# Mutating a two-helix interface against a Legionella efflux protein

The target is chemiosmotic efflux system C protein A from Legionella: MRRMMTGTMYVAKKMMHAALLFCLLSPALYAHGDEKAQEKPTTIPAIWQAVDKELSGINEAITNNRLGEIHHHAFAINDLMSSLLPLSQSLPQEQLVMVKKQMGYIDELAKRLDKTGDANDKDGSLANFAKMQKIIAQIRVQYSAELKKNQ

The starting design is a 74-residue minibinder: MKKSEEEERKEREEKEEKVQKVQMQKTIQFLKMFEQQLEEAGEESREKLKEENAEEFFDHVEKMSKIKKEIMSQ

A model of the two together, with the target as the first chain:
């Protein structure tokens, strides 16, 4: 049995969404105008969920050949990743230093994705995206062990 | 049958911890090398070195994936 908190927690959140939608009949149109209702993630799991959403956005942009949309998601990922740092005080210091440096490469890749997207370079965008996903996955490993130990 | 599945999961978790430790140690050493190079470089050289180090780091990340495959297949 994997305790990864994947399927069960997600179902519960969807039920909570139904209750929230009751109060937000047109949230996608107006609350998205104030995407501050995007509830700036304040917990590590919520930040990872937001990162996953933006990664899916890049995948969708590439799949649909809307390469100019990539930069929005890439810069959002960079900001989300940086927002992990103030919440990472329980990581061992050497791991935290490593993660900070790895995030510098996320920043570099976000800039590269902006350039390859603006250039309509699909192959370059795919290559940069793959690199970003791999680095994010390596950073995320540090937080998976943390999630198991505490909340 | 179900017992074997649970033991298989514990073994996989143990291998994953091994992979994480190896990857972390090698990545820390790799990044320390870059930091030293940047500290020794002049300001003008740092931008070129950062670009070259980025490519080397991306190659390092690929190597770490290969190490994971090797450990997970043991």
């Amino acid at each position: 049995m994997r305790r990864m908190m994947t399927g069960t927690m997600y179902v519960a959140k969807k039920m909570m969404h139904a209750a929230l939608l009751f109060c937000l009949l047109s949230p996608a149109l107006y609350a998205h105008g104030d995407e501050k209702a995007q509830e700036k993630p304040t917990t590590i799991p919520a930040i990872w969920q937001a990162v996953d959403k933006e990664l899916s956005g890049i995948n969708e942009a590439i799949t649909n050949n809307r390469l100019g949309e990539i930069h929005h998601h890439a810069f959002a990922i960079n900001d989300l990743m940086s927002s992990l740092l103030p919440l990472s005080q329980s990581l061992p210091q050497e791991q935290l230093v490593m993660v900070k440096k790895q995030m510098g490469y996320i920043d570099e890749l976000a800039k590269r994705l902006d350039k390859t997207g603006d250039a309509n370079d699909k192959d370059g965008s795919l290559a940069n995206f793959a690199k970003m996903q791999k680095i994010i996955a390596q950073i995320r490993v540090q937080y998976s062990a943390e999630l198991k130990k505490n909340q | 049958m179900k017992k074997s599945e649970e033991e298989e999961r514990k073994e996989r978790e143990e291998k994953e911890e091994k992979v994480q430790k190896v990857q972390m140690q090698k990545t820390i050493q790799f990044l320390k090398m870059f930091e030293q190079q940047l500290e020794e470089a002049g300001e003008e050289s740092r931008e070129k070195l950062k670009e070259e180090n980025a490519e080397e780091f991306f190659d390092h990340v690929e190597k770490m994936s290969k190490i994971k495959k090797e450990i997970m297949s043991q």

The site is a helical surface where the target's M98, Y105, L109, I135 and V141 lie among charged and polar side chains. Binder helix 1 gathers M24, T27, I28 and L31 around target M98, while helix 2 lays F57 and F58 against target Y105 and I135. Salt bridges reach the target's E94, K101, R112 and K134.

All structures and binding outcomes here are computed, and none has been measured.

## Round 1: M24L and F57W

Consider M24L with F57W. The binder's M24 rests on target Q95 and M98, and its F57 on Y105 and I135. Relative to the starting design, predicted affinity is sharply lowered.

The model cannot place this variant reliably, so there are no new contacts to read. A branched leucine or a larger ring could spoil the fit, but the pair does not tell us which. The starting design remains the current lead.

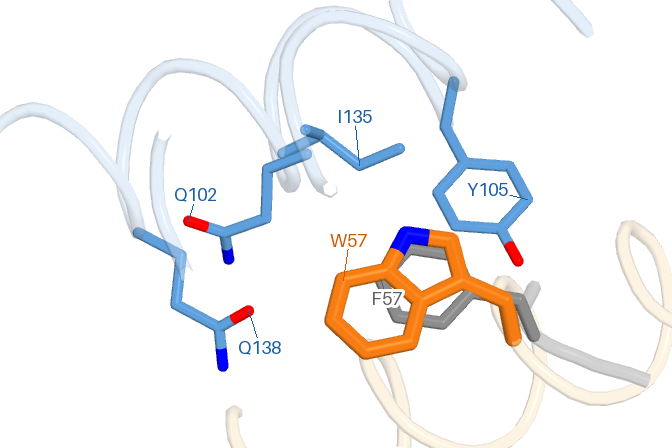
F57W near target Q102, Y105, I135 and Q138, with the old side chain gray, the new one orange and target residues blue. Dashes in these pictures mark polar contacts in a single prediction; the text follows the consensus of the predictions, so the two can differ.

## Round 2: L31W

L31, on binder helix 1, lies against target M98 and K101. Grafting L31W onto the current lead loosens its predicted grip.

The tryptophan keeps both partners and adds target Q102 and Y105. Elsewhere, binder N53 gains a hydrogen bond to Y105, while binder K32 loses its salt bridge to E94. Making room for the ring may cost more than the added contacts return.

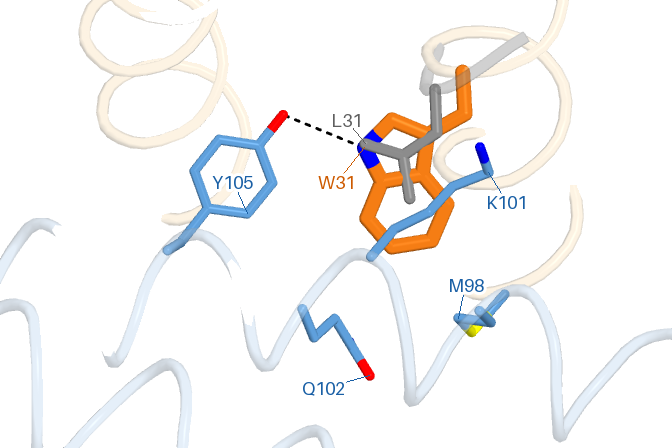
L31W with target M98, K101, Q102 and Y105.

## Round 3: T27L

T27L replaces a small helix 1 residue that sits against target M98. The predicted direction for binding is steeply downward.

No convincing bound arrangement emerges. Leucine is ordinarily a good neighbour for methionine, so I suspect there is too little room here for its longer side chain.

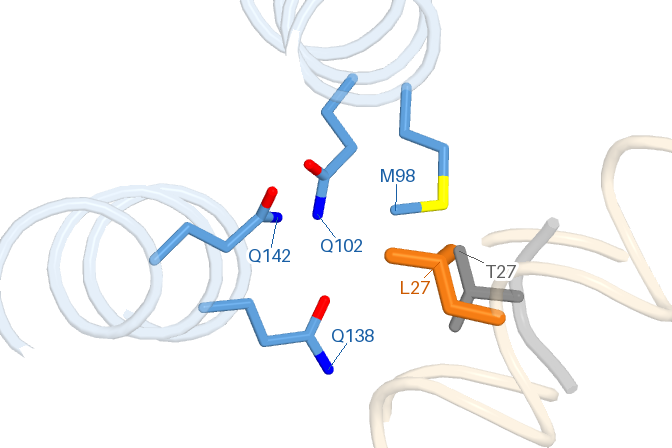
T27L with target M98, Q102, Q138 and Q142.

## Round 4: F34H

F34, on helix 1, only grazes target Y105. If the binder is given F34H, it is predicted to bind much better.

The histidine also just brushes Y105, so the contacts do not explain the gain. A smaller, more polar ring may suit the edge of the interface. F34H is carried forward in the current lead.

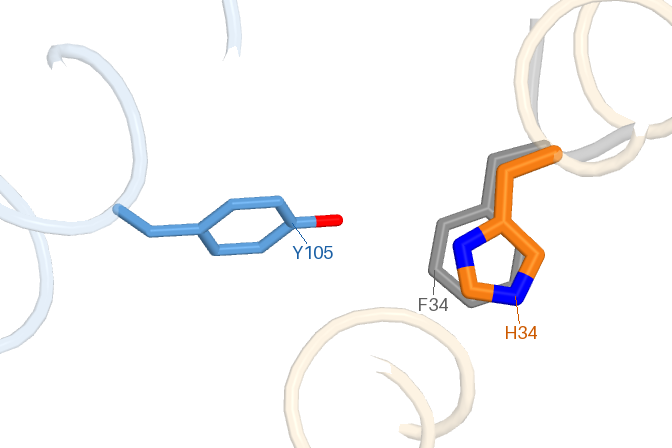
F34H beside target Y105.

## Round 5: Q20N and E35I

On the current lead's helix 1, Q20 leans on target V141 and E35 makes only glancing contact with K101. By the model's reckoning, the variant with Q20N and E35I is a far weaker binder.

Its position on the target is uncertain. Asparagine may fall short of V141, and isoleucine removes a negative charge near a lysine; either could contribute.

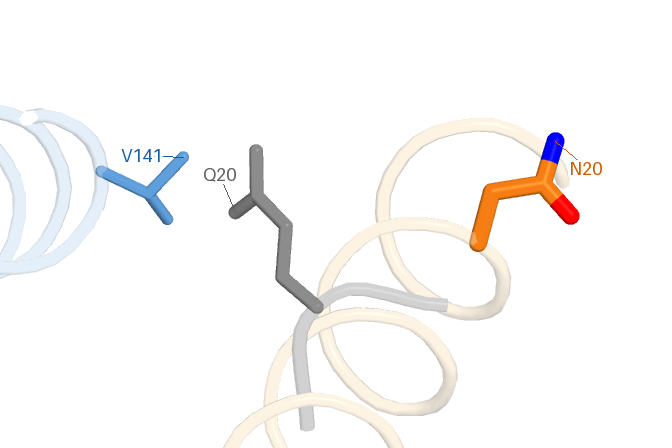
Q20N near target V141, with the variant laid onto the earlier design's pose.

## Round 6: I28V and E35V

Consider I28V with E35V, both on helix 1. I28 contacts target E94 and M98, while E35 skims K101. Relative to the current lead, computed affinity is greatly lowered.

There is no dependable complex to inspect. Both side chains get shorter, and valine is a poor helix former, so lost packing and a less stable helix are both plausible.

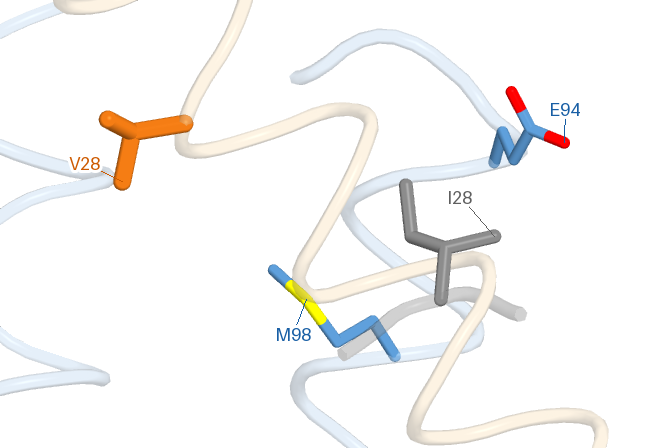
I28V near target E94 and M98, superposed on the earlier design's pose.

## Round 7: E17Q and E35W

Binder E17, earlier in helix 1, has no consistent partner on the target, and E35 lies at the fringe of target K101. Grafting E17Q and E35W onto the current lead greatly loosens its modelled grip.

The prediction settles on no clear binding mode. Removing two negative charges may be costly against this lysine-rich site, though the bulk of tryptophan could also be responsible.

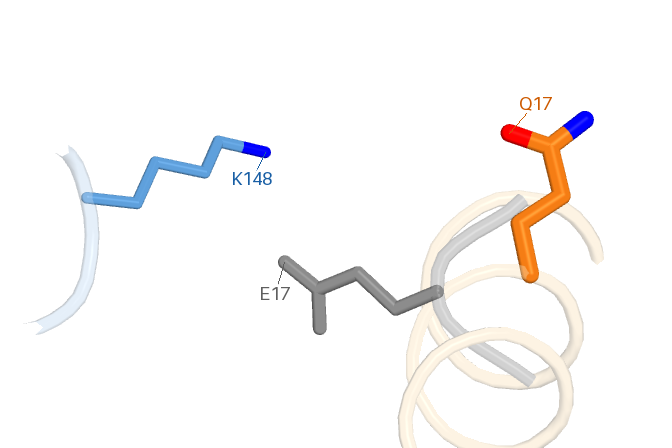
E17Q near target K148, overlaid on the earlier design's pose.

## Round 8: L31F

L31F puts an aromatic ring where the binder's leucine meets target M98 and K101. Predicted binding moves sharply downward.

Phenylalanine keeps those contacts and reaches target Q102 and Y105, as tryptophan does, and binder F57 also picks up Q102. Both aromatics touch more of the target and fare worse, which suggests that the shape of leucine matters more here than extra contact.

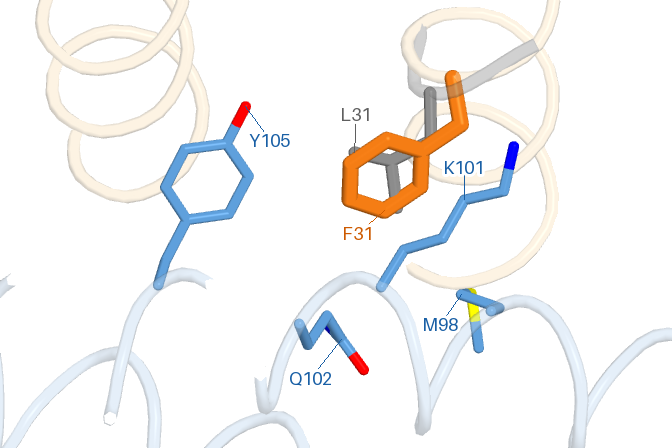
L31F with target M98, K101, Q102 and Y105.

## Round 9: M24K and F57Y

The binder's M24 covers target Q95 and M98, and its F57 meets Y105 and I135. Given M24K and F57Y, the binder is expected to bind much worse.

The variant cannot be positioned with confidence. Each mutation brings a charged or polar group into largely nonpolar packing, a possible penalty that cannot be assigned to either alone.

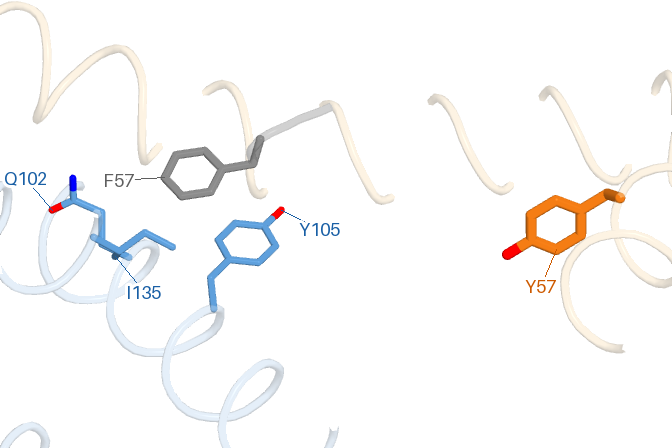
F57Y near target Q102, Y105 and I135, laid onto the earlier design's pose.

## Round 10: E17M and F58L

Binder E17 has no lasting target contact, whereas F58 on helix 2 nestles among target Y105, L109, R112, K131 and I135. The model rates the variant with E17M and F58L a much weaker binder than the current lead.

M17 finds no steady partner either, and L58 retains only K131 and I135. The binder shifts: its L31 meets target Y105, its H34 hydrogen-bonds to that tyrosine and its F57 reaches Q102, but its V61 leaves K134 and I135. Losing the broad ring is the likelier cause, although F58L is not tested alone.

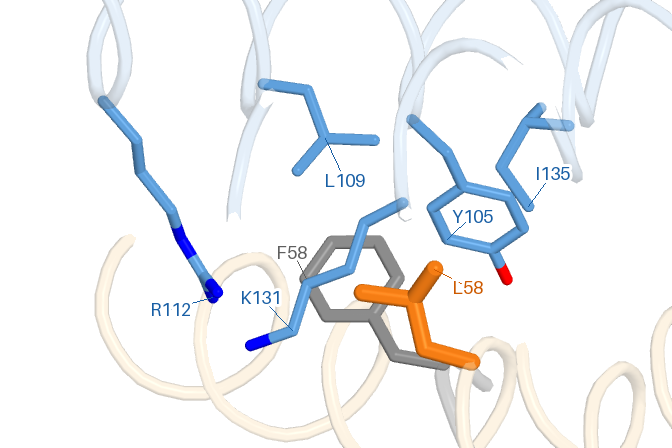
F58L with target Y105, L109, R112, K131 and I135.

## Round 11: M24T and F57W

Take M24T with F57W, altering the binder's contacts with target Q95 and M98 and with Y105 and I135, respectively. Predicted affinity falls far below that of the current lead.

No trustworthy placement results. F57W is shared with round 1, which casts suspicion on the larger ring, but both variants also give up M24.

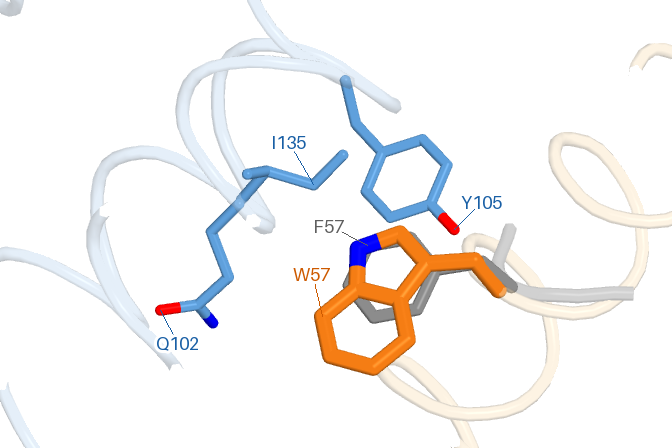
F57W with target Q102, Y105 and I135.

## Round 12: M24R and E35Y

On binder helix 1, M24 presses against target Q95 and M98, while E35 scarcely reaches K101. Adding M24R and E35Y to the current lead severely weakens its predicted hold.

The bound geometry is unresolved. Arginine may be hard to accommodate beside M98, though the exchange of an acid for tyrosine could matter too.

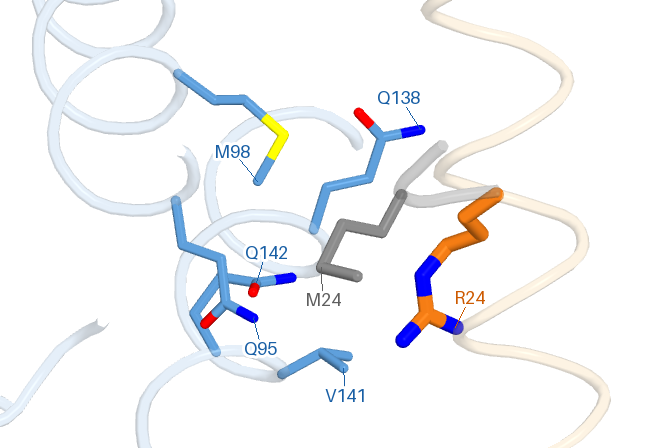
M24R near target Q95, M98, Q138, V141 and Q142, superposed on the earlier design's pose.

## Round 13: T27N

T27N exchanges the binder's threonine against target M98 for another polar residue. The computed effect on binding is strongly downward.

As with T27L, the model finds no reliable complex. Since a hydrophobic and a polar replacement both do badly, the compact shape of threonine is probably what fits.

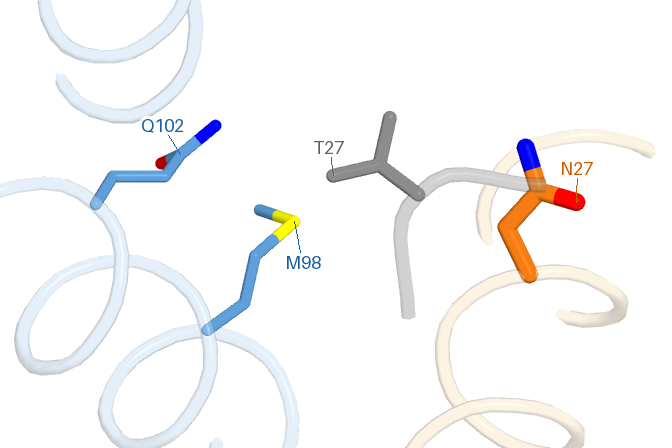
T27N near target M98 and Q102, overlaid on the earlier design's pose.

## Round 14: F57M

F57, on helix 2, spans target Y105 and I135. If the binder is given F57M alone, it is predicted to bind far worse.

Methionine holds Y105 but loses I135. Binder E55 gains a salt bridge to target K131, while binder K32 loses its bridge to E94. The rigid ring seems to connect the two target residues in a way that a flexible chain does not.

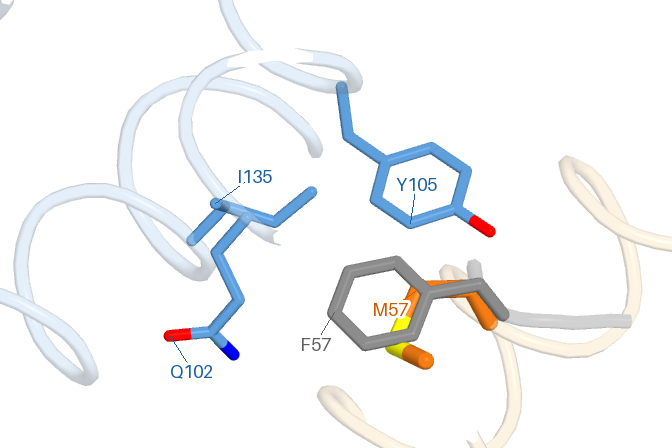
F57M with target Q102, Y105 and I135.

## Round 15: E8K and M64Q

E8, on binder helix 1, makes no persistent target contact, and M64, on helix 2, lightly brushes target Q138. By the model's reckoning, the variant with E8K and M64Q is a stronger binder than the current lead.

K8 still has no regular partner, but Q64 hydrogen-bonds to Q138. Pairing two amides is an attractive explanation, though K8 could contribute through overall charge or helix stability. Both mutations join F34H in the current lead.

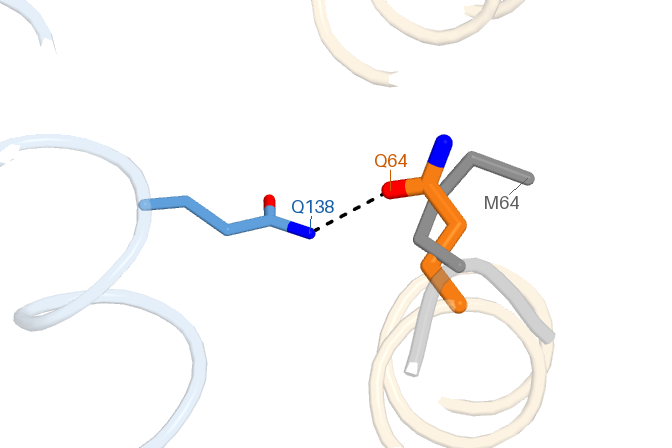
M64Q beside target Q138.

## Round 16: E62Q

Consider E62Q, which neutralizes a helix 2 glutamate that forms a salt bridge with target K134. Predicted affinity is neither appreciably raised nor lowered.

Glutamine lies against K134 and hydrogen-bonds to it, apparently making up for the lost charge pair. The current lead keeps E62.

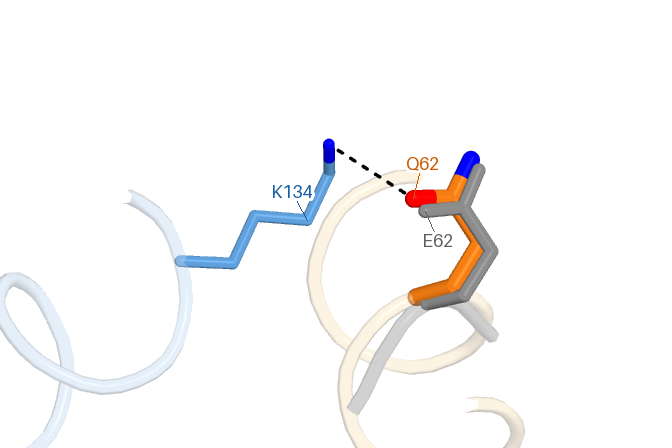
E62Q beside target K134.

## The final design and what the target wants

The best design carries E8K, F34H and M64Q and is predicted to bind far better than the start: MKKSEEEKRKEREEKEEKVQKVQMQKTIQFLKMHEQQLEEAGEESREKLKEENAEEFFDHVEKQSKIKKEIMSQ

Its interface is modelled with confidence and retains the original core. Besides the Q64 hydrogen bond, binder E17 now forms a salt bridge with target K148, binder S65 meets K134, and binder V61 extends to Q138. The bridge from binder E35 to target K101 is present again.

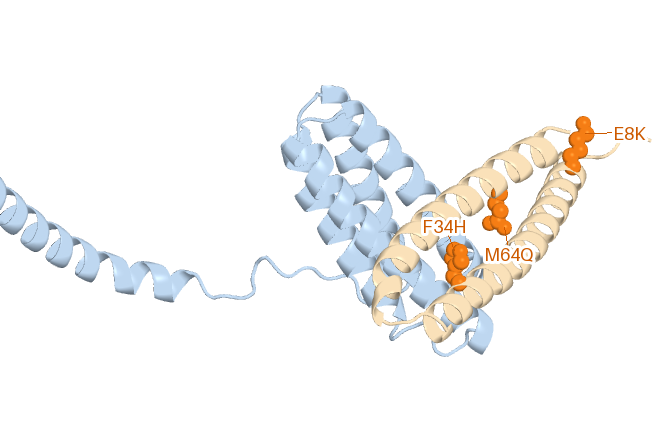
The final complex, with the target pale blue, the binder pale orange and side chains that differ from the start as orange spheres.

The predictions favor closely fitted packing on two patches. Around target M98, the binder does best with a compact threonine at 27 and leucine rather than an aromatic at 31. M24 and I28 also look worth keeping, though they are changed only in pairs. Across target Y105 and I135, phenylalanine is favored at binder position 57 and probably at 58.

At the rim, the predictions favor polar side chains on the binder: histidine at 34, probably glutamine at 64, and either glutamate or glutamine at 62. Keeping Q20 and the acids at 17 and 35 seems prudent, again on paired evidence. The changes to avoid are enlarging, trimming or charging the core residues, even when a larger side chain would touch more of the target.